# Designing a minibinder for RecX

The target is the regulatory protein RecX from Allisonella histaminiformans.

Target sequence: MKKTTNKKAFDAALSMLGYRSYSETEIRTKLRRKGYEEEKIAEAIDRLIQYGYLNDRVLGDEVFEAIKNKGIYGDAYIHRKLAQRGLSSDRHLSRGEEETAARRILEAKIRVSPEAAGNPKRLAGFLVRRGFPVYLIMDILTDYTACEENEPW

Starting binder sequence: MKFEEVLIGQFRKVYKRLLRHLFPNLIEINIVDDKIIFLKFSKEISEEEKKKLKKFLKFLKLMFGDNYKSIEMVPDSENTVTFYFIPKN

Modelled complex:
Amino acid sequence: MKKTTNKKAFDAALSMLGYRSYSETEIRTKLRRKGYEEEKIAEAIDRLIQYGYLNDRVLGDEVFEAIKNKGIYGDAYIHRKLAQRGLSSDRHLSRGEEETAARRILEAKIRVSPEAAGNPKRLAGFLVRRGFPVYLIMDILTDYTACEENEPW
Amino acid sequence: MKFEEVLIGQFRKVYKRLLRHLFPNLIEINIVDDKIIFLKFSKEISEEEKKKLKKFLKFLKLMFGDNYKSIEMVPDSENTVTFYFIPKN
């Protein structure tokens, strides 16, 4: 009974992993939804890790790099996506990488929706949702508009 | 819950965080409703800090200029500056 149940959970997990990479948390959730007992899930997970079928550290870094390579998201967005999958990574975008991505996606937004160029609130919200920090958004948007002439100093 | 009330609450949080990131020498940030932002620095405001304050003023005008008659920056002393959000009426 224990052996049979454990083999069933392990085999189910292997079948899932044949389709795509999953985190440990994702496999636990899928096995739980299939009705496996927590003890059997834990045993299956331990074997998957032992045999190298699960490695959350490696997967986290791979997912980080995949999203980074799209070149249109901020660092906070990437780490939110990792966390949603039960993953983490010690990797971060540099300030320059974030700025390049923010300017790229802003230019694309304006190309698709030219009226957005006159709506800085809309552009700011768009960049916030893509995970860019507000100080970067401030720098970019103040660069896009005409210089001011009405300050002290 | 009104949309404006939610924005005001998030305004204080977001802008306090932004100001602390921009200005490590800040020792006081006082935001009074949607009318006044008061900043106090530990030292005389540097030329680099003045440049950032001008950018911050421009950003405030971009984000909120439609809601007010004007938004004005007034240096009160060598180490303090106040932003006034002047209502339309």
């Amino acid at each position: 009974m224990k052996k049979t149940t454990n083999k069933k959970a392990f085999d189910a997990a292997l079948s899932m992993l044949g389709y795509r990479s999953y985190s440990e948390t994702e496999i636990r959730t899928k096995l739980r939804r299939k009705g496996y007992e927590e003890e059997k899930i834990a045993e299956a997970i331990d074997r998957l890790i032992q045999y190298g079928y699960l490695n959350d550290r490696v997967l986290g870094d791979e997912v980080f790099e995949a999203i980074k390579n799209k070149g249109i998201y901020g660092d906070a967005y990437i780490h939110r996506k990792l966390a949603q999958r039960g993953l983490s990574s010690d990797r971060h975008l540099s300030r320059g990488e974030e700025e390049t991505a923010a300017r790229r996606i802003l230019e694309a937004k304006i190309r698709v929706s030219p009226e957005a160029a006159g709506n800085p609130k809309r552009l700011a919200g768009f960049l916030v949702r893509r995970g860019f920090p507000v100080y970067l958004i401030m720098d970019i948007l103040t660069d896009y508009t005409a210089c001011e002439e009405n300050e002290p100093w | 819950m009104k949309f404006e009330e939610v924005l005001i609450g998030q305004f204080r949080k977001v802008y306090k965080r932004l100001l602390r990131h921009l200005f490590p020498n800040l020792i006081e940030i006082n935001i009074v409703d949607d009318k006044i932002i008061f900043l106090k620095f530990s030292k005389e405001i540097s030329e680099e800090e003045k440049k950032k304050l001008k950018k911050f003023l421009k950003f405030l005008k971009l984000m909120f200029g439609d809601n007010y008659k004007s938004i004005e920056m007034v240096p009160d002393s060598e180490n303090t500056v106040t932003f006034y959000f002047i209502p339309k009426n």

All structures and binding effects described here come from computational prediction, not laboratory tests.

## Candidate 1

Which way does affinity shift on mutating the binder's lysine 58 to tyrosine, leucine 62 to phenylalanine and methionine 63 to phenylalanine?

Prediction: Downward; affinity likely drops sharply.

These helix 3 residues originally grip the target: Lys58 hydrogen-bonds to the backbone of target Thr142 and Thr145, while Leu62 and Met63 flank target Pro120. The candidate has no reliable placement, perhaps because rigid rings fit poorly here. The starting design stays.

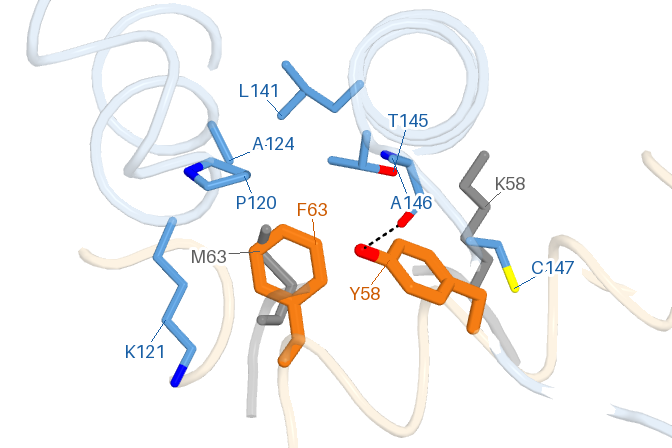
Lysine 58 to tyrosine and methionine 63 to phenylalanine near target Pro120, Lys121 and Thr145, with old side chains gray, new ones orange and target residues blue. Here and below, any dashes link polar atoms that lie close in one sampled model; only those that persist from model to model count as bonds in the text.

## Candidate 2

Could glycine 9 to methionine, glutamine 10 to asparagine and histidine 21 to tyrosine weaken the interaction?

Prediction: Unlikely; it should stay similar.

Positions 9 and 10, in helix 1, make no lasting contact. In helix 2, Tyr21 rests against target Tyr135, as histidine does, and adds a hydrogen bond to target Arg95. Binder Asn67 loses one to target Lys121, possibly offsetting the gain. The starting design remains.

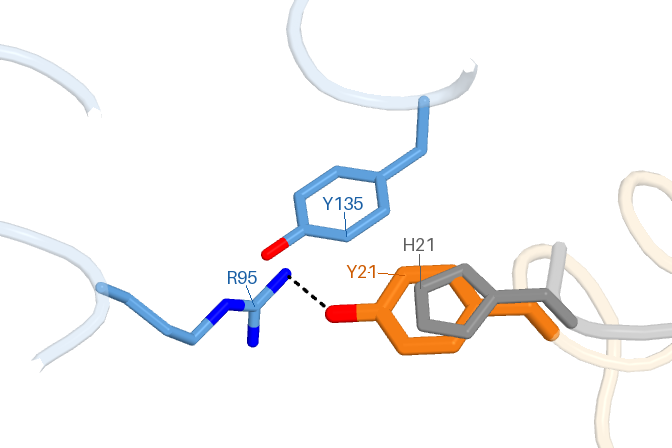
Histidine 21 to tyrosine, with target Arg95 and Tyr135.

## Candidate 3

Is binding enhanced by glycine 9 to methionine, glutamine 10 to asparagine and isoleucine 36 to tyrosine?

Prediction: Yes, it is likely enhanced.

None of these positions, including 36 in strand 2, consistently touches the target before or after, so contacts do not explain the gain. This becomes the best design so far, and all three mutations carry forward.

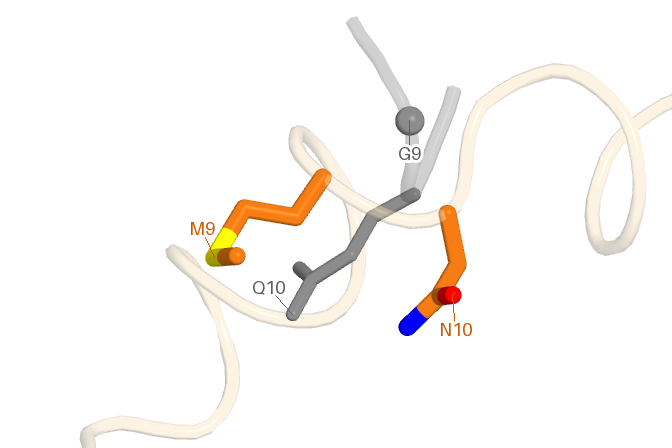
Glycine 9 to methionine and glutamine 10 to asparagine, with no target residue near enough to draw.

## Candidate 4

Is binding gained or reduced with leucine 7 to glutamate, lysine 43 to glutamate and leucine 57 to arginine?

Prediction: Neither; it is expected to be about unchanged.

In helix 3, Arg57 turns a glancing contact with target Glu151 into a salt bridge. Glu7 gives up leucine's faint touch on target Val128 and Val134, and loop position 43 stays uninvolved. Salt bridges often add little when water competes for the charges. The mutations are dropped.

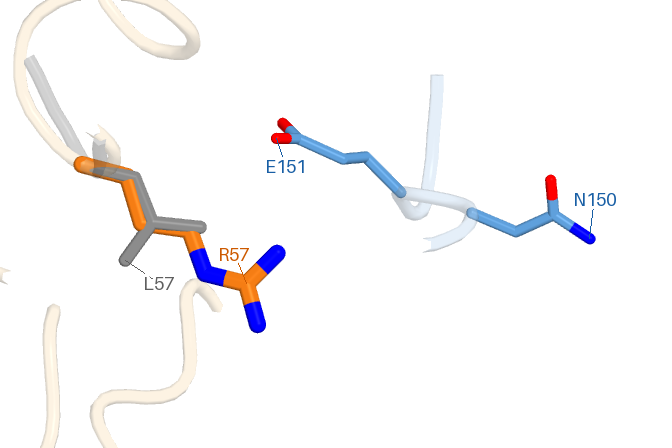
Leucine 57 to arginine, with target Asn150 and Glu151.

## Candidate 5

In which direction do phenylalanine 3 to aspartate, phenylalanine 56 to valine and leucine 62 to threonine move affinity?

Prediction: Downward, and probably by a lot.

Thr62 still meets target Pro120 but loses leucine's contacts with target Leu141 and Thr142. In helix 1, Asp3 forms a salt bridge to target Arg129 but gives up phenylalanine's contact with target Val128. Position 56 only grazes target Met138 either way. Lost hydrophobic burial plausibly outweighs the new charge pair, and the candidate is discarded.

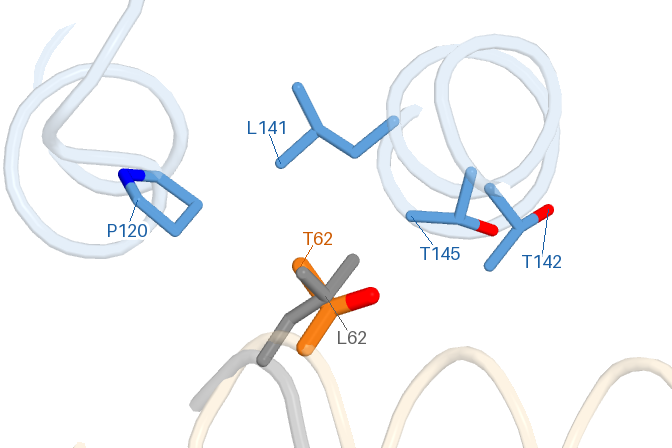
Leucine 62 to threonine, with target Pro120, Leu141, Thr142 and Thr145.

## Candidate 6

Might histidine 21 to tyrosine, phenylalanine 38 to arginine and leucine 57 to serine weaken the interaction?

Prediction: Unlikely; they should strengthen it.

Ser57 hydrogen-bonds to target Glu151, which leucine only brushes. Tyr21 keeps the contact with target Tyr135, position 38 in strand 2 stays off the interface, and binder Leu62 now reaches target Thr145. A small hydroxyl may suit the acidic neighbor, though no mutation can be credited alone. All three join the best design so far.

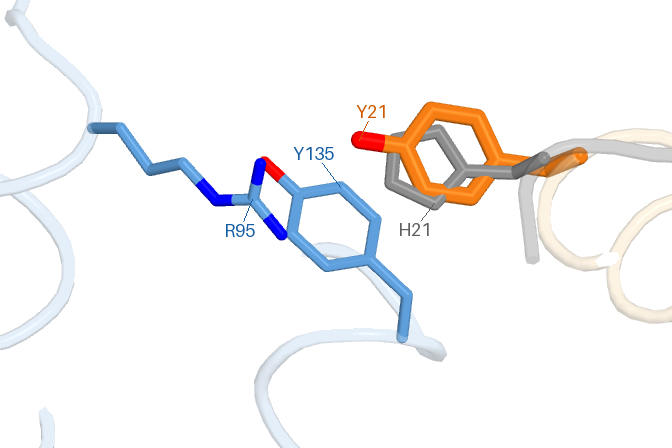
Histidine 21 to tyrosine, with target Arg95 and Tyr135.

## Candidate 7

Do asparagine 30 to glutamate, asparagine 67 to aspartate and methionine 73 to leucine enhance binding?

Prediction: No, it is likely almost unaltered.

Asp67 turns a marginal contact with target Lys121 into a salt bridge. In strand 3, Leu73 keeps target Pro152 but loses methionine's reach to target Glu151 and Trp153. Position 30 has no stable contact. Gains and losses may cancel, and nothing is kept.

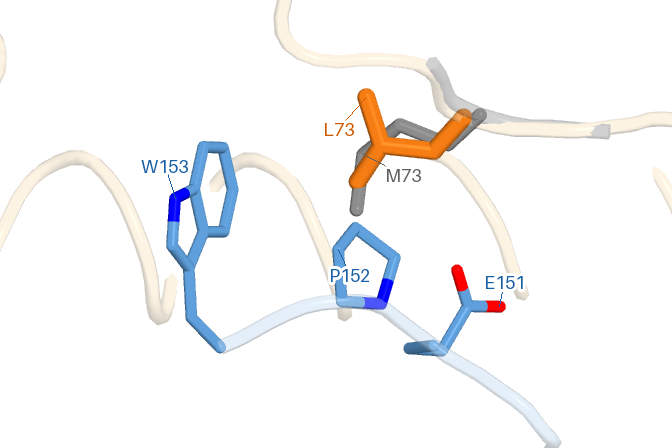
Methionine 73 to leucine, with target Glu151, Pro152 and Trp153.

## Candidate 8

Does binding gain or lose from phenylalanine 11 to serine, valine 14 to threonine and methionine 73 to leucine?

Prediction: It is expected to gain.

Thr14, similar in shape to valine, still sits against target Val134 from helix 2. Loop position 11 stays clear of the target, and Leu73 again keeps only target Pro152. Binder Ile8 newly meets target Val128, hinting that helix 1 settles differently, but the contacts explain the gain only partly. This is now the best design so far, with all three mutations retained.

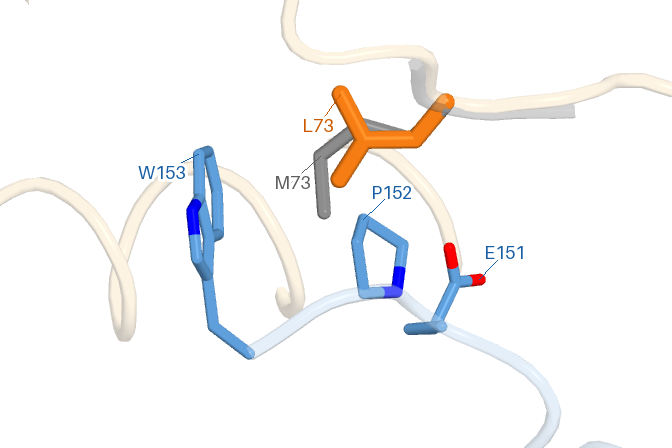
Methionine 73 to leucine, with target Glu151, Pro152 and Trp153.

## Candidate 9

Which way does affinity move with valine 6 to aspartate, asparagine 30 to glutamate and aspartate 34 to serine?

Prediction: Neither direction; it likely stays about level.

These positions, in helix 1, strand 1 and a loop, make no persistent contact in either form. Binder Asn10 gains a hydrogen bond to target Lys121, while binder Leu62 slips off target Thr145. The mutations are not adopted.

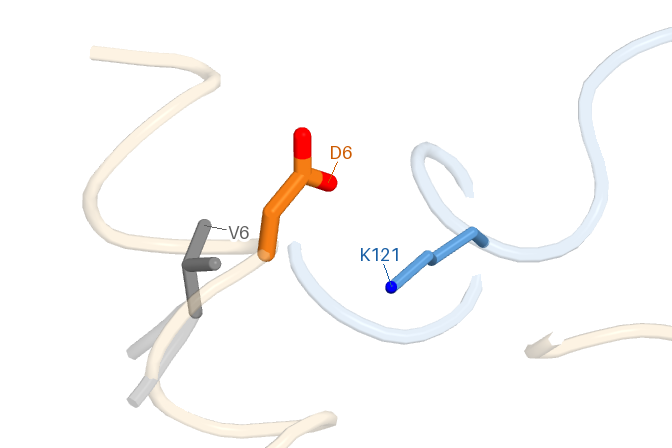
Valine 6 to aspartate, with target Lys121.

## Candidate 10

Could leucine 22 to methionine, phenylalanine 59 to leucine and leucine 62 to isoleucine weaken the interaction?

Prediction: Yes, they likely weaken it.

The binder shifts on the target. Met22 moves from target Met138 to target Asp139 and Thr142. Leu59 trades target Val134 for target Pro120 and Leu141, while Ile62 retains only target Pro120. Binder Tyr21 also loses the hydrogen bond it has by now with target Arg95. All three replacements are hydrophobic, so shape seems to matter here as well. The best design so far stands.

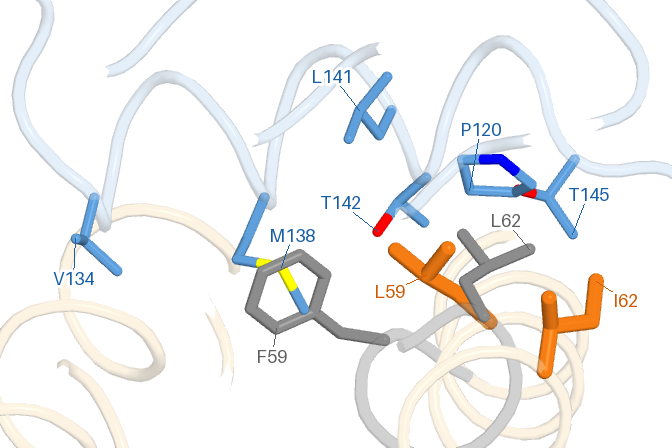
Phenylalanine 59 to leucine and leucine 62 to isoleucine, with target Pro120, Val134, Met138 and Leu141.

## Candidate 11

Is binding enhanced by glutamate 5 to glutamine, lysine 58 to serine and valine 81 to arginine?

Prediction: No, it is likely diminished.

Ser58 loses lysine's hydrogen bonds to the backbone of target Thr142 and Thr145, presumably being too short. The salt bridge from binder Lys55 to target Asp139 also goes. Arg81, in strand 4, still lies against target Trp153, and position 5 remains uninvolved. None is carried forward.

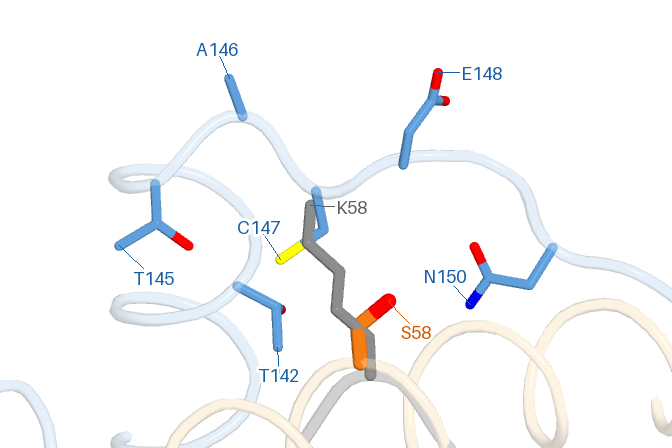
Lysine 58 to serine, with target Thr142, Thr145 and Cys147.

## Candidate 12

Is binding gained or reduced with glutamate 5 to tryptophan, lysine 55 to tyrosine and phenylalanine 59 to glutamine?

Prediction: Reduced, probably greatly.

Beforehand, Glu5 has no regular contact, Lys55 pairs with target Asp139 and Asp143, and Phe59 covers target Val134, Met138 and Thr142. The candidate cannot be placed with confidence. Removing the positive charge and putting an amide on a hydrophobic patch could each contribute. The best design so far is retained.

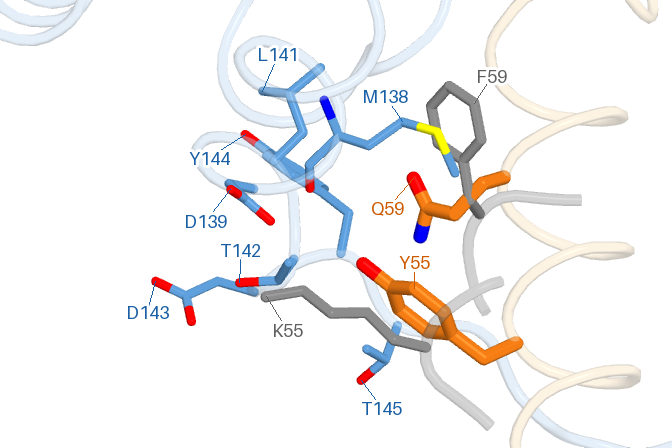
Lysine 55 to tyrosine and phenylalanine 59 to glutamine, with target Met138, Asp139, Thr142 and Asp143.

## Candidate 13

Where does affinity go with arginine 12 to glutamate, threonine 14 to serine and proline 75 to lysine?

Prediction: Downward; it likely drops.

Ser14 lacks threonine's methyl group and loses target Val134. In strand 3, Lys75 keeps target Trp153 but loses proline's contact with target Pro152. Position 12 stays off the interface, and binder Ser57 releases target Glu151. Looser packing is a plausible cause, and the mutations are left behind.

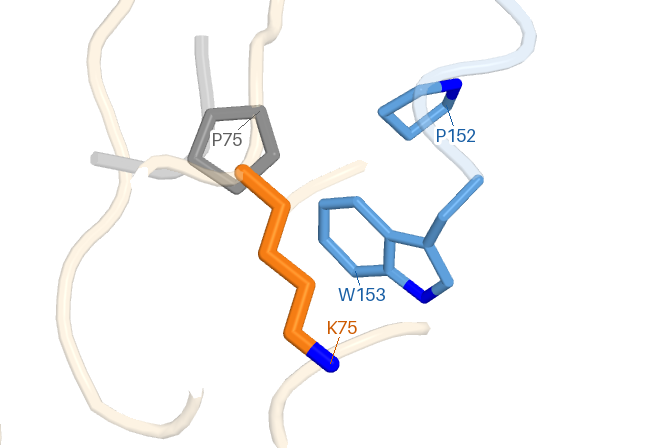
Proline 75 to lysine, with target Pro152 and Trp153.

## Candidate 14

Might lysine 54 to phenylalanine, leucine 62 to methionine and methionine 63 to leucine weaken the interaction?

Prediction: Yes, they likely weaken it substantially.

Phe54 cannot make lysine's hydrogen bond to the backbone of target Trp153 and instead lies against target Glu149 and Glu151, poor partners for a nonpolar ring. Leu63 loses target Pro120 and Ala124, while Met62 keeps leucine's contacts except target Thr145. Binder Ser57 and Lys61 both let go of target Glu151. Helix 3 appears to loosen at separate sites, and the candidate is set aside.

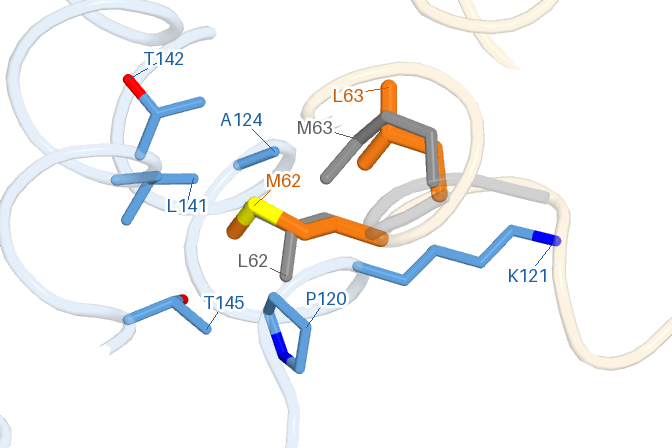
Leucine 62 to methionine and methionine 63 to leucine, with target Pro120, Lys121, Ala124 and Leu141.

## Candidate 15

Do leucine 18 to alanine, leucine 53 to valine and phenylalanine 56 to tryptophan enhance binding?

Prediction: No, it is likely much diminished.

In helix 2, Ala18 keeps target Val134 but loses target Tyr135. Val53 still touches target Trp153. Trp56 presses on target Val134 and Met138, where phenylalanine makes only slight contact, and binder Leu62 loses target Leu141. The larger ring may displace helix 3 while alanine leaves a gap. These mutations are not kept.

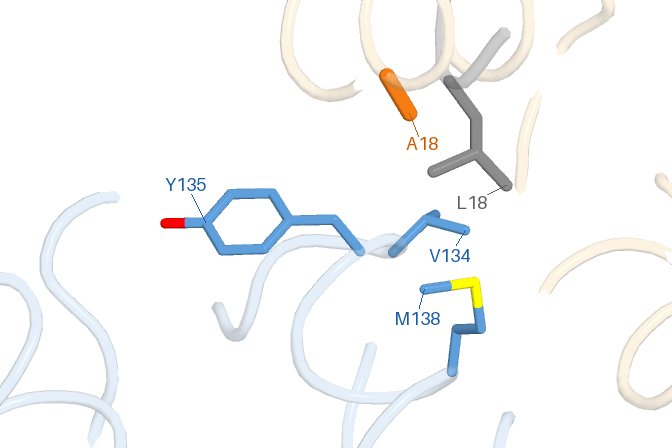
Leucine 18 to alanine, with target Val134, Tyr135 and Met138.

## What RecX wants from a binder

Candidate 8 is the best overall, combining its own mutations with those of candidates 3 and 6. It has a confidently modelled interface and is predicted to bind far better than the start.

Final binder sequence: MKFEEVLIMNSRKTYKRLLRYLFPNLIEINIVDDKYIRLKFSKEISEEEKKKLKKFSKFLKLMFGDNYKSIELVPDSENTVTFYFIPKN

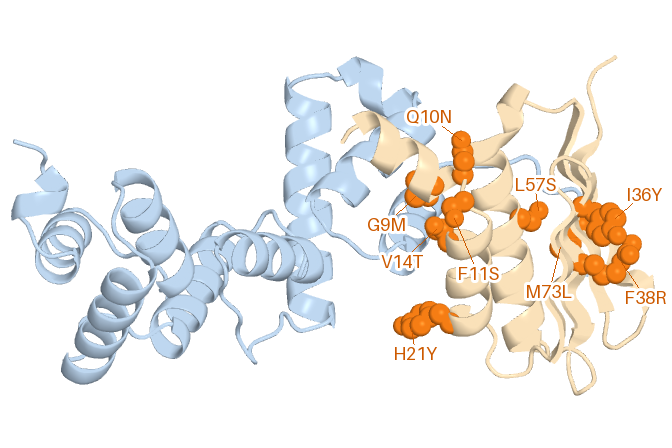
The final complex, with the target pale blue, the binder pale orange and side chains that differ from the start as orange spheres.

Because mutations come in groups, each position's preference is an inference. The predictions favor well-fitted hydrophobic side chains along helices 2 and 3: binder Leu18, Leu22 and Phe59 over target Val134, Tyr135 and Met138, and binder Leu62 and Met63 around target Pro120. Binder Ile8 and Met9 extend this cover to target Val128 in the final model. Position 14 seems to need a branched side chain such as threonine or valine.

They also favor long, positive side chains on helix 3: Lys55 for target Asp139 and Asp143, and Lys54 and Lys58 for the target's backbone. Binder Ser57 and Lys61 hold target Glu151, and binder Tyr21 reaches target Arg95. Binder Leu53, Leu73, Pro75 and Val81 provide a nonpolar seat for the target's terminal Pro152 and Trp153.

The predictions argue against replacing lysines 54, 55 or 58, shrinking Leu18, or reshaping positions 59, 62 and 63, even with other hydrophobic residues. No candidate whose mutation adds a salt bridge improves predicted binding, so a new charge pair is unlikely to make up for lost packing.